# Side-chain replacements in a minibinder against a GNAT family acetyltransferase

The target was an acetyltransferase (GNAT) family protein from Pseudonocardiaceae.

Target sequence: MDWVITTADVRDAGEVMTVQRAAYVSEAQLYDNPHFSALREPIEEIREAIAAGEVLVAKAGTRIVGAVRGTRQGEECHVGRLVVAPDMRGRGIGAALLRAVEARNRPEVRRFVLFTGDRSVANIRLYLKAGYLETDRRVVAETLSLVYLAKPSE

Starting binder sequence: DDEEYYKFIKERVAKAKNFEEQGKLEEEYLEYLRKQAKEKGLSSEEVANKYLNQFQDFNDAFLRQARKLR

Every structure, and every verdict on whether binding rose, fell or held, was computed rather than measured.

Design 1. When E to P at position 27 was put into the starting binder, the first template, predicted affinity fell sharply. The binder's E27, in its second helix, had packed against the target's R138 and formed a salt bridge with it. The variant had no reliable docked structure. Proline lacks both the charge and the backbone NH that a helix uses for hydrogen bonding, so either loss could have been responsible.

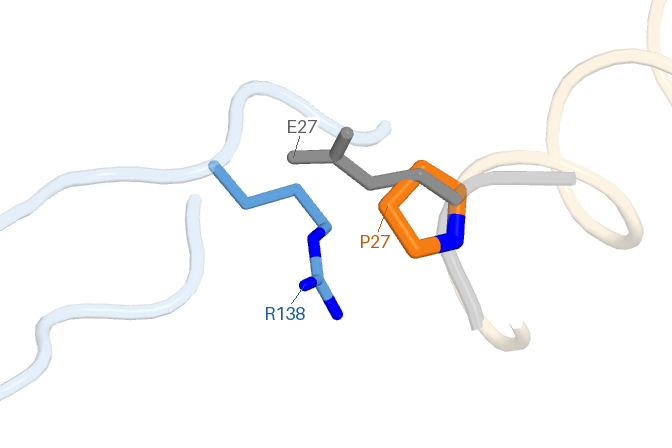
E to P at position 27, laid onto the template's pose near the target's R138, with the old side chain gray, the new one orange and target residues blue. Dashes in these pictures mark polar contacts in a single prediction; a bond that most other predictions lack is treated as absent in the text.

Design 2. K to S at position 17, L to Y at 52 and F to V at 62 were together expected to lower affinity greatly. In the template, L52 on the third helix had sat against the target's Y31, F36 and L144, while F62 and the backbone of K17 had met the target's Q73. Tyrosine brought a polar hydroxyl to a greasy patch, but with no dependable pose, no single replacement could be blamed.

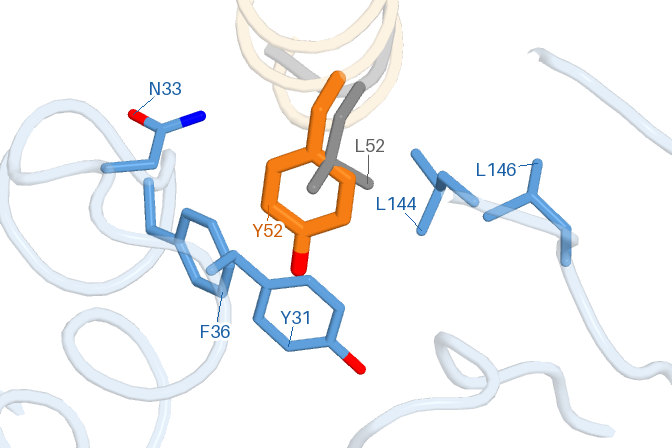
L to Y at position 52, overlaid on the template's pose beside the target's Y31, F36 and L144.

Design 3. In the model, D to N at position 57, D to N at 60 and F to Y at 62 appeared to leave the binder far worse at binding. The binder's D57 and D60 had formed salt bridges with the target's R40 and R81, respectively. Asparagine keeps roughly the shape of aspartate without its charge, which may explain the uncertain docking, although the added hydroxyl at 62 could also have mattered.

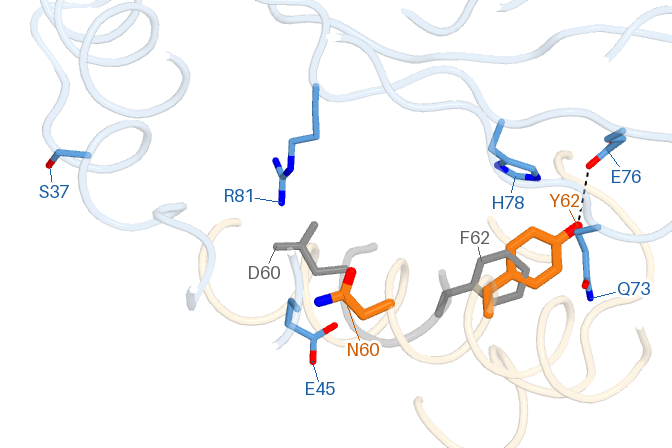
F to Y at position 62 and D to N at 60, with the target's S37, Q73, H78 and R81.

Design 4. The variant with E to Q at position 27 and L to V at 30 looked like a large step backward in predicted binding. The binder's Q27 still lay against the target's R138 but could not form the salt bridge. The shorter V30 only grazed the target's V139 and V140, where leucine had packed against R138 and V140. Both changes seemed to loosen the hold on this strand.

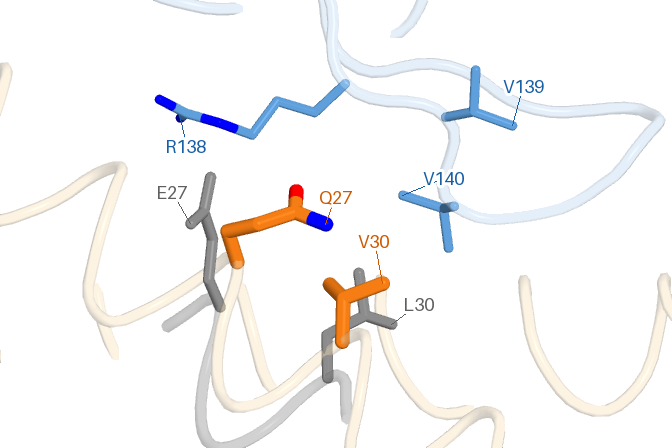
L to V at position 30 and E to Q at 27, with the target's R138, V139 and V140.

Design 5. With L to Y at position 30 and R to A at 64, modelled engagement of the target waned drastically. No trustworthy pose emerged. Tyrosine may have been too bulky for leucine's place against the target's R138 and V140, while alanine could not supply the salt bridge from the binder's R64 to the target's E45.

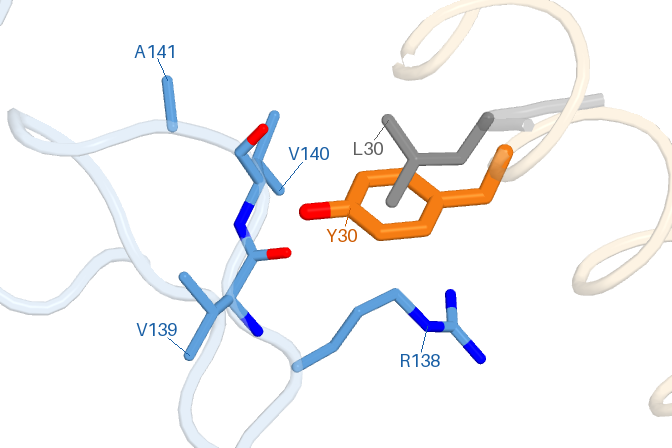
L to Y at position 30, laid onto the template's pose near the target's R138 and V140.

Design 6. For S to Y at position 44, Y to L at 51 and R to W at 70, the predicted result was a steep decline from the template. The binder's S44 had only brushed the target, but Y51 had hydrogen-bonded to the target's R138 and packed on V140, and the terminal R70 had paired with the target's E54. Neither polar interaction was possible with the new side chains, and the variant could not be placed reliably.

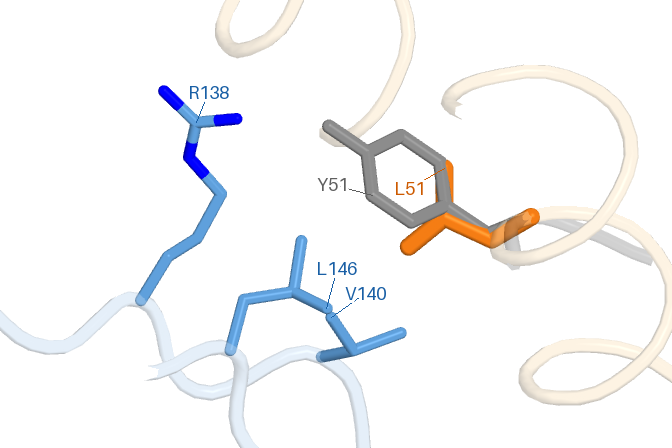
Y to L at position 51, overlaid on the template's pose with the target's R138, V140 and L146.

Design 7. When L to M at position 52 and R to E at 67 were introduced, predicted affinity dropped a long way. The binder's R67 had stretched across the target's E48, A49 and A52 and formed a salt bridge with E54. Putting an acid among those glutamates was a plausible cause of the unresolved docking, though the flexible methionine was not tested separately.

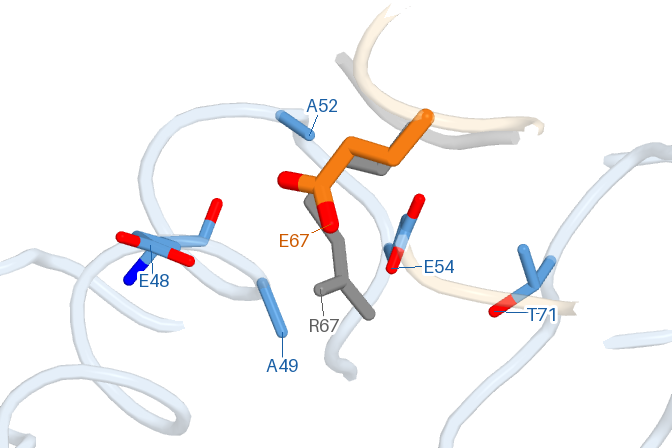
R to E at position 67, with the target's E48, A49, A52 and E54.

Design 8. L to F at position 52 was expected to raise affinity. The binder's F52 kept leucine's contacts with the target's Y31, F36 and L144 and also reached G117 and L146. A larger, wholly nonpolar ring apparently filled this hydrophobic site better, outweighing a lost hydrogen bond from the binder's E45 to the target's T143. This design became the template.

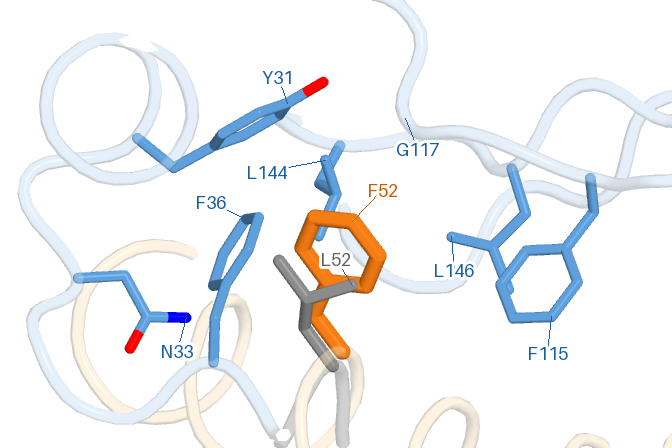
L to F at position 52, among the target's Y31, F36, G117, L144 and L146.

Design 9. In the model, S to Y at position 44 appeared to make the binder much worse at binding. In the new template, the binder's S44 had hydrogen-bonded to the backbone of the target's E142 and T143. Such a close approach probably left no room for an aromatic ring, though the variant gave no firm pose in which to check.

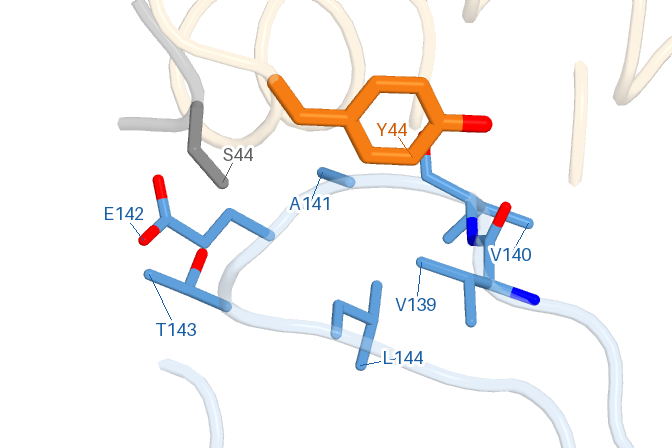
S to Y at position 44, laid onto the template's pose near the target's E142 and T143.

Design 10. The mutant carrying A to L at position 16, N to E at 53 and R to K at 64 looked like a major setback in the prediction. The binder's A16 had hardly touched the target, N53 had met the target's loop residues N33 and H35, and R64 had paired with the target's E45. Lysine kept the positive charge, but the docking was uncertain and the contacts did not identify a cause.

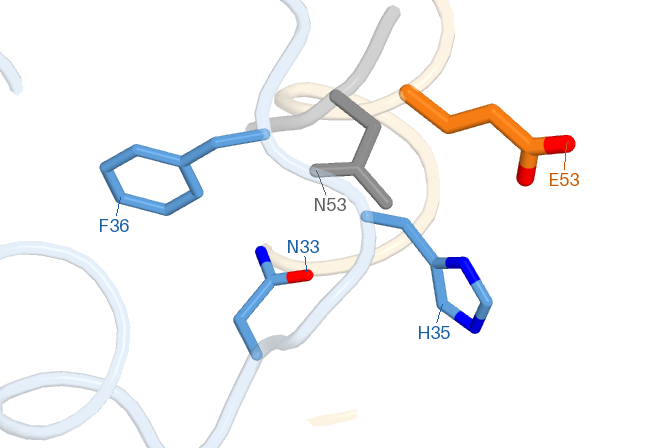
N to E at position 53, overlaid on the template's pose beside the target's N33, H35 and F36.

Design 11. After F to Y at position 52 and L to I at 63, computed engagement weakened greatly. No convincing complex formed. The added hydroxyl may have been hard to bury in the hydrophobic site around the binder's F52. Isoleucine, which branches close to the backbone, may also have fitted the target's T71 and H78 less well than leucine.

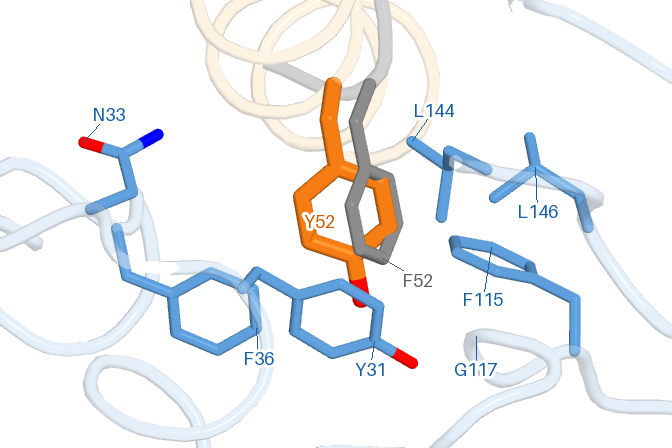
F to Y at position 52, with the target's Y31, F36, L144 and L146.

Design 12. For D to K at position 60, the prediction was a large decline from the template. The binder's D60 had hydrogen-bonded to the target's S37 and formed a salt bridge with R81. Lysine would have set a positive charge beside that arginine, a likely reason the variant found no settled pose. Because this replacement came alone, it showed the position's sensitivity directly.

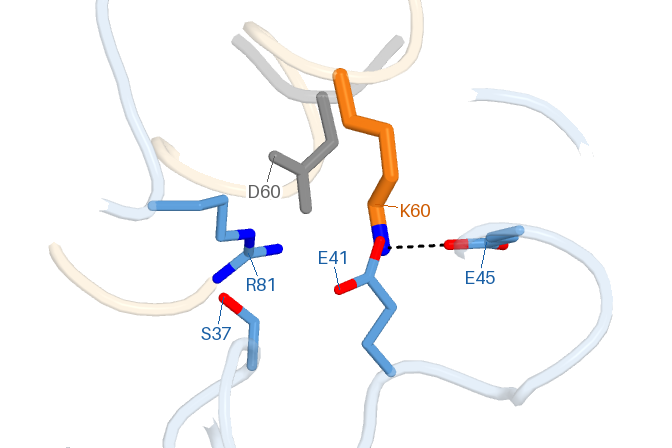
D to K at position 60, with the target's S37 and R81.

Design 13. When A to I at position 48, Y to N at 51 and Q to R at 56 went into the binder, predicted affinity fell steeply. The binder's A48 had packed on the target's L144, Y51 on V140, and Q56 on F36 while hydrogen-bonding to the backbone of S37. Crowding at 48, lost packing at 51 or a misplaced charge at 56 could each have explained the lack of a reliable pose.

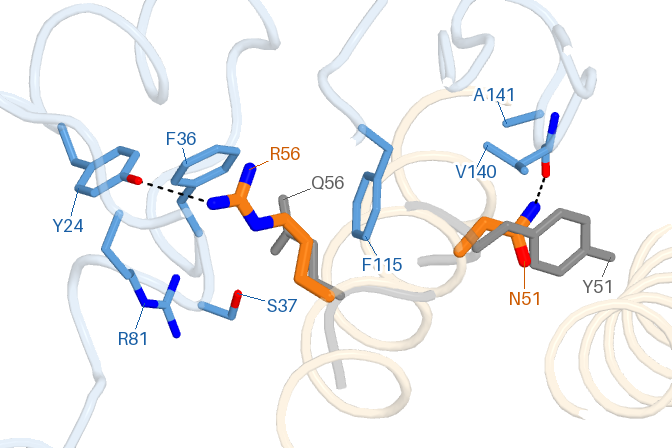
Q to R at position 56 and Y to N at 51, with the target's F36, S37, R81 and V140.

Design 14. A to G at position 16, A to G at 48 and F to Y at 52 were expected to lower affinity severely. Docking was again unresolved. Glycine at 48 removed the methyl group facing the target's L144 and may have destabilized the helix. Tyrosine at 52 had now appeared repeatedly in poor designs, but always alongside other replacements.

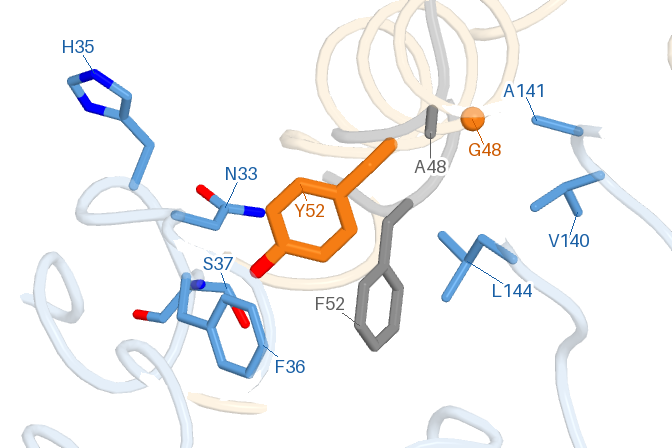
F to Y at position 52 and A to G at 48, laid onto the template's pose near the target's F36 and L144.

Design 15. In the model, F to V at position 52, D to E at 60 and F to S at 62 appeared to leave binding far weaker. The binder's E60 preserved the bonds to the target's S37 and R81. V52, however, scarcely reached F36 and L144 of the target, and S62 exchanged packing on Q73 and H78 for a hydrogen bond to Q73. Shrinking the aromatic side chains seemed the likelier cause, although the binder's E27 also lost its salt bridge.

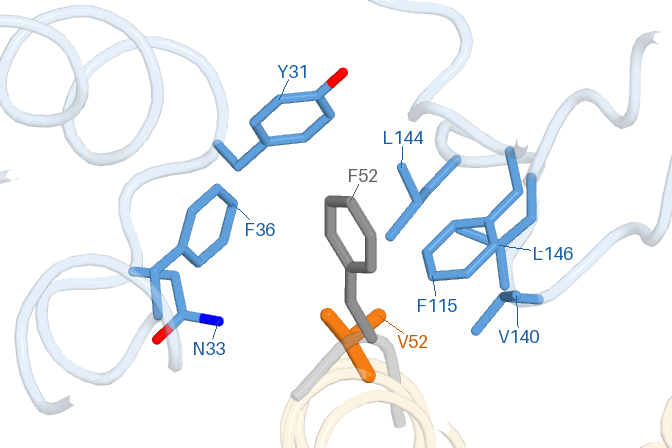
F to V at position 52, with the target's Y31, N33, F36 and L144.

Design 16. The variant with F to R at position 19, S to L at 44 and D to F at 60 looked like a big step backward in modelled binding. The binder's R19 gave up phenylalanine's packing on the target's H78, V113 and Y148, and L44 lost serine's hydrogen bonds. The binder shifted, and its F60 lay against the target's R69, T71 and G80. The new contacts apparently did not make up for those lost.

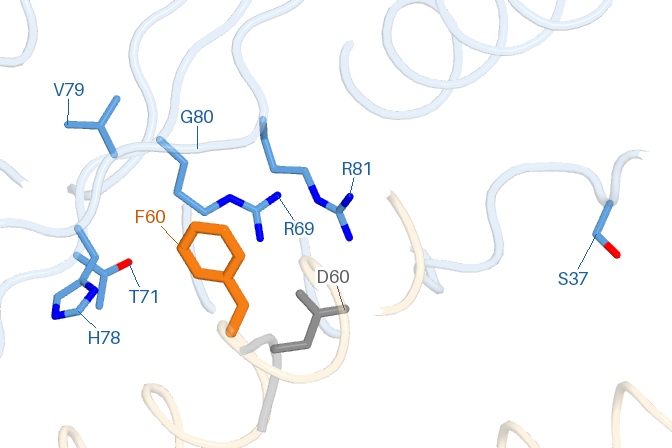
D to F at position 60, with the target's S37, R69, T71, G80 and R81.

Design 17. With G to K at position 23 and N to I at 53, predicted engagement intensified. The binder's K23 kept the backbone hydrogen bond to the target's R138, added a salt bridge to D136 and packed on Y148. Its I53 gave up a hydrogen bond to the target's N33 but packed across N33, H35 and F36. Either the charge pairing or the broader nonpolar contact could have helped, and both replacements passed into the new template.

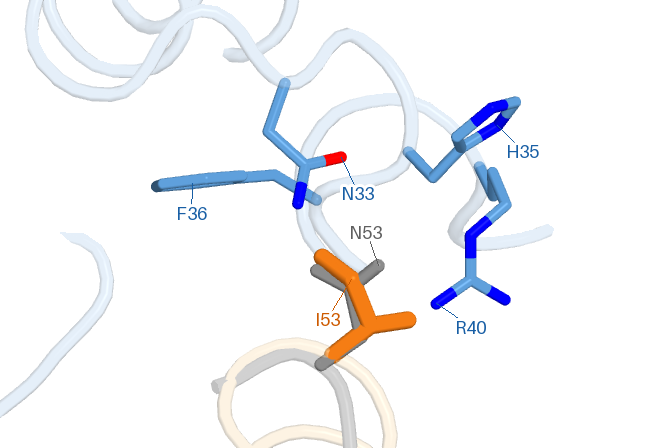
N to I at position 53, with the target's N33, H35 and F36.

Design 18. For E to I at position 26, E to A at 27 and D to F at 60, computed affinity declined sharply from the template. Both glutamates had formed salt bridges with the target's R138, whereas I26 made no lasting contact and A27 only skimmed it. The binder's F60 packed on the target's E41 and R81 without aspartate's polar bonds. Leaving both target arginines without an acidic partner probably contributed.

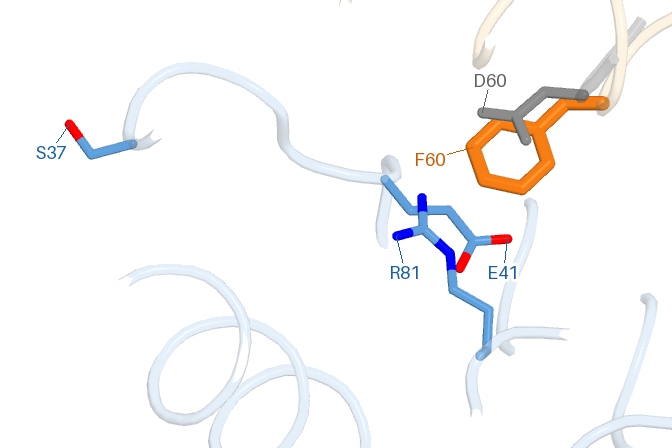
D to F at position 60, with the target's S37, E41 and R81.

Design 19. When E to L at position 26, E to D at 27 and F to I at 55 were put into the binder, predicted affinity rose. The binder's L26 traded its salt bridge for packing on the target's F115, while D27 maintained the pairing with R138. Its I55 still packed on the target's F115 and L146 but no longer on Y148. One acid thus seemed enough for R138, though no replacement could be credited individually. All three were kept.

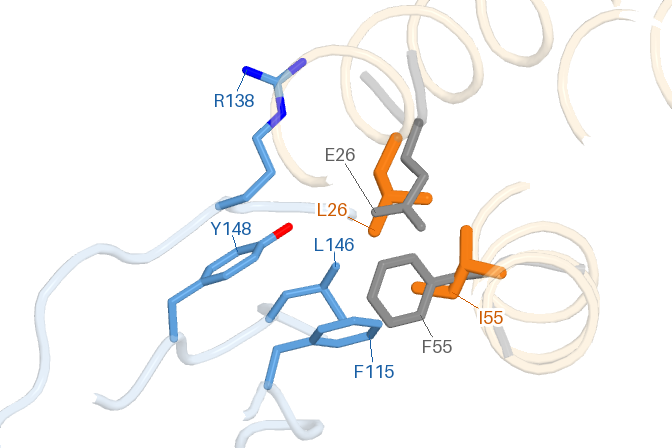
F to I at position 55 and E to L at 26, with the target's F115, R138, L146 and Y148.

Design 19 was the best overall, with a confidently modelled interface and far better predicted binding than the start. It carried K23, L26, D27, F52, I53 and I55.

Final binder sequence: DDEEYYKFIKERVAKAKNFEEQKKLLDEYLEYLRKQAKEKGLSSEEVANKYFIQIQDFNDAFLRQARKLR

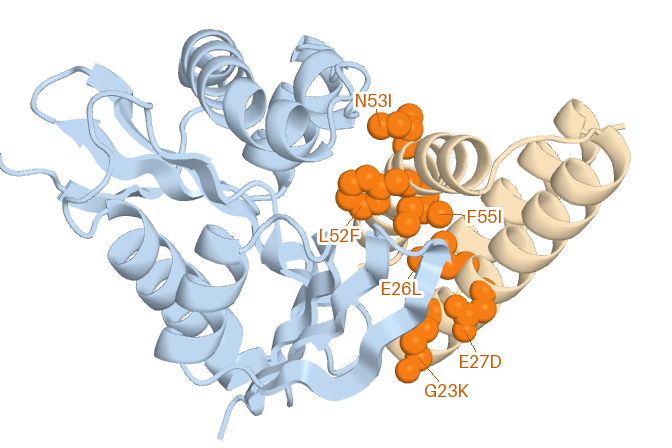
The whole final complex, with the target pale blue, the binder pale orange and the side chains that differ from the start as orange spheres.

The predictions favored a hydrophobic center. The clearest preference was for phenylalanine at binder position 52, against the target's Y31, F36, L144 and L146. Around it, nonpolar side chains suited binder positions 26 and 55 at the target's F115, 53 at the N33 to F36 loop, and 30 at V140. Aromatic residues remained at 19, 51 and 62. Support for these surrounding positions came only from combined replacements.

The predictions also favored complementary charges around that center: acids at binder positions 27, 57 and 60 for the target's R138, R40 and R81, and bases at 23, 64 and 67 for its D136, E45 and E54. Binder position 44 seemed to need a small side chain such as serine.

The clearest things to avoid, each predicted to be very damaging alone, were proline at 27, tyrosine at 44 and lysine at 60. Combined replacements also argued, less firmly, against tyrosine or valine at 52, an acid at 67, and removing the negative charge at 27 or 60.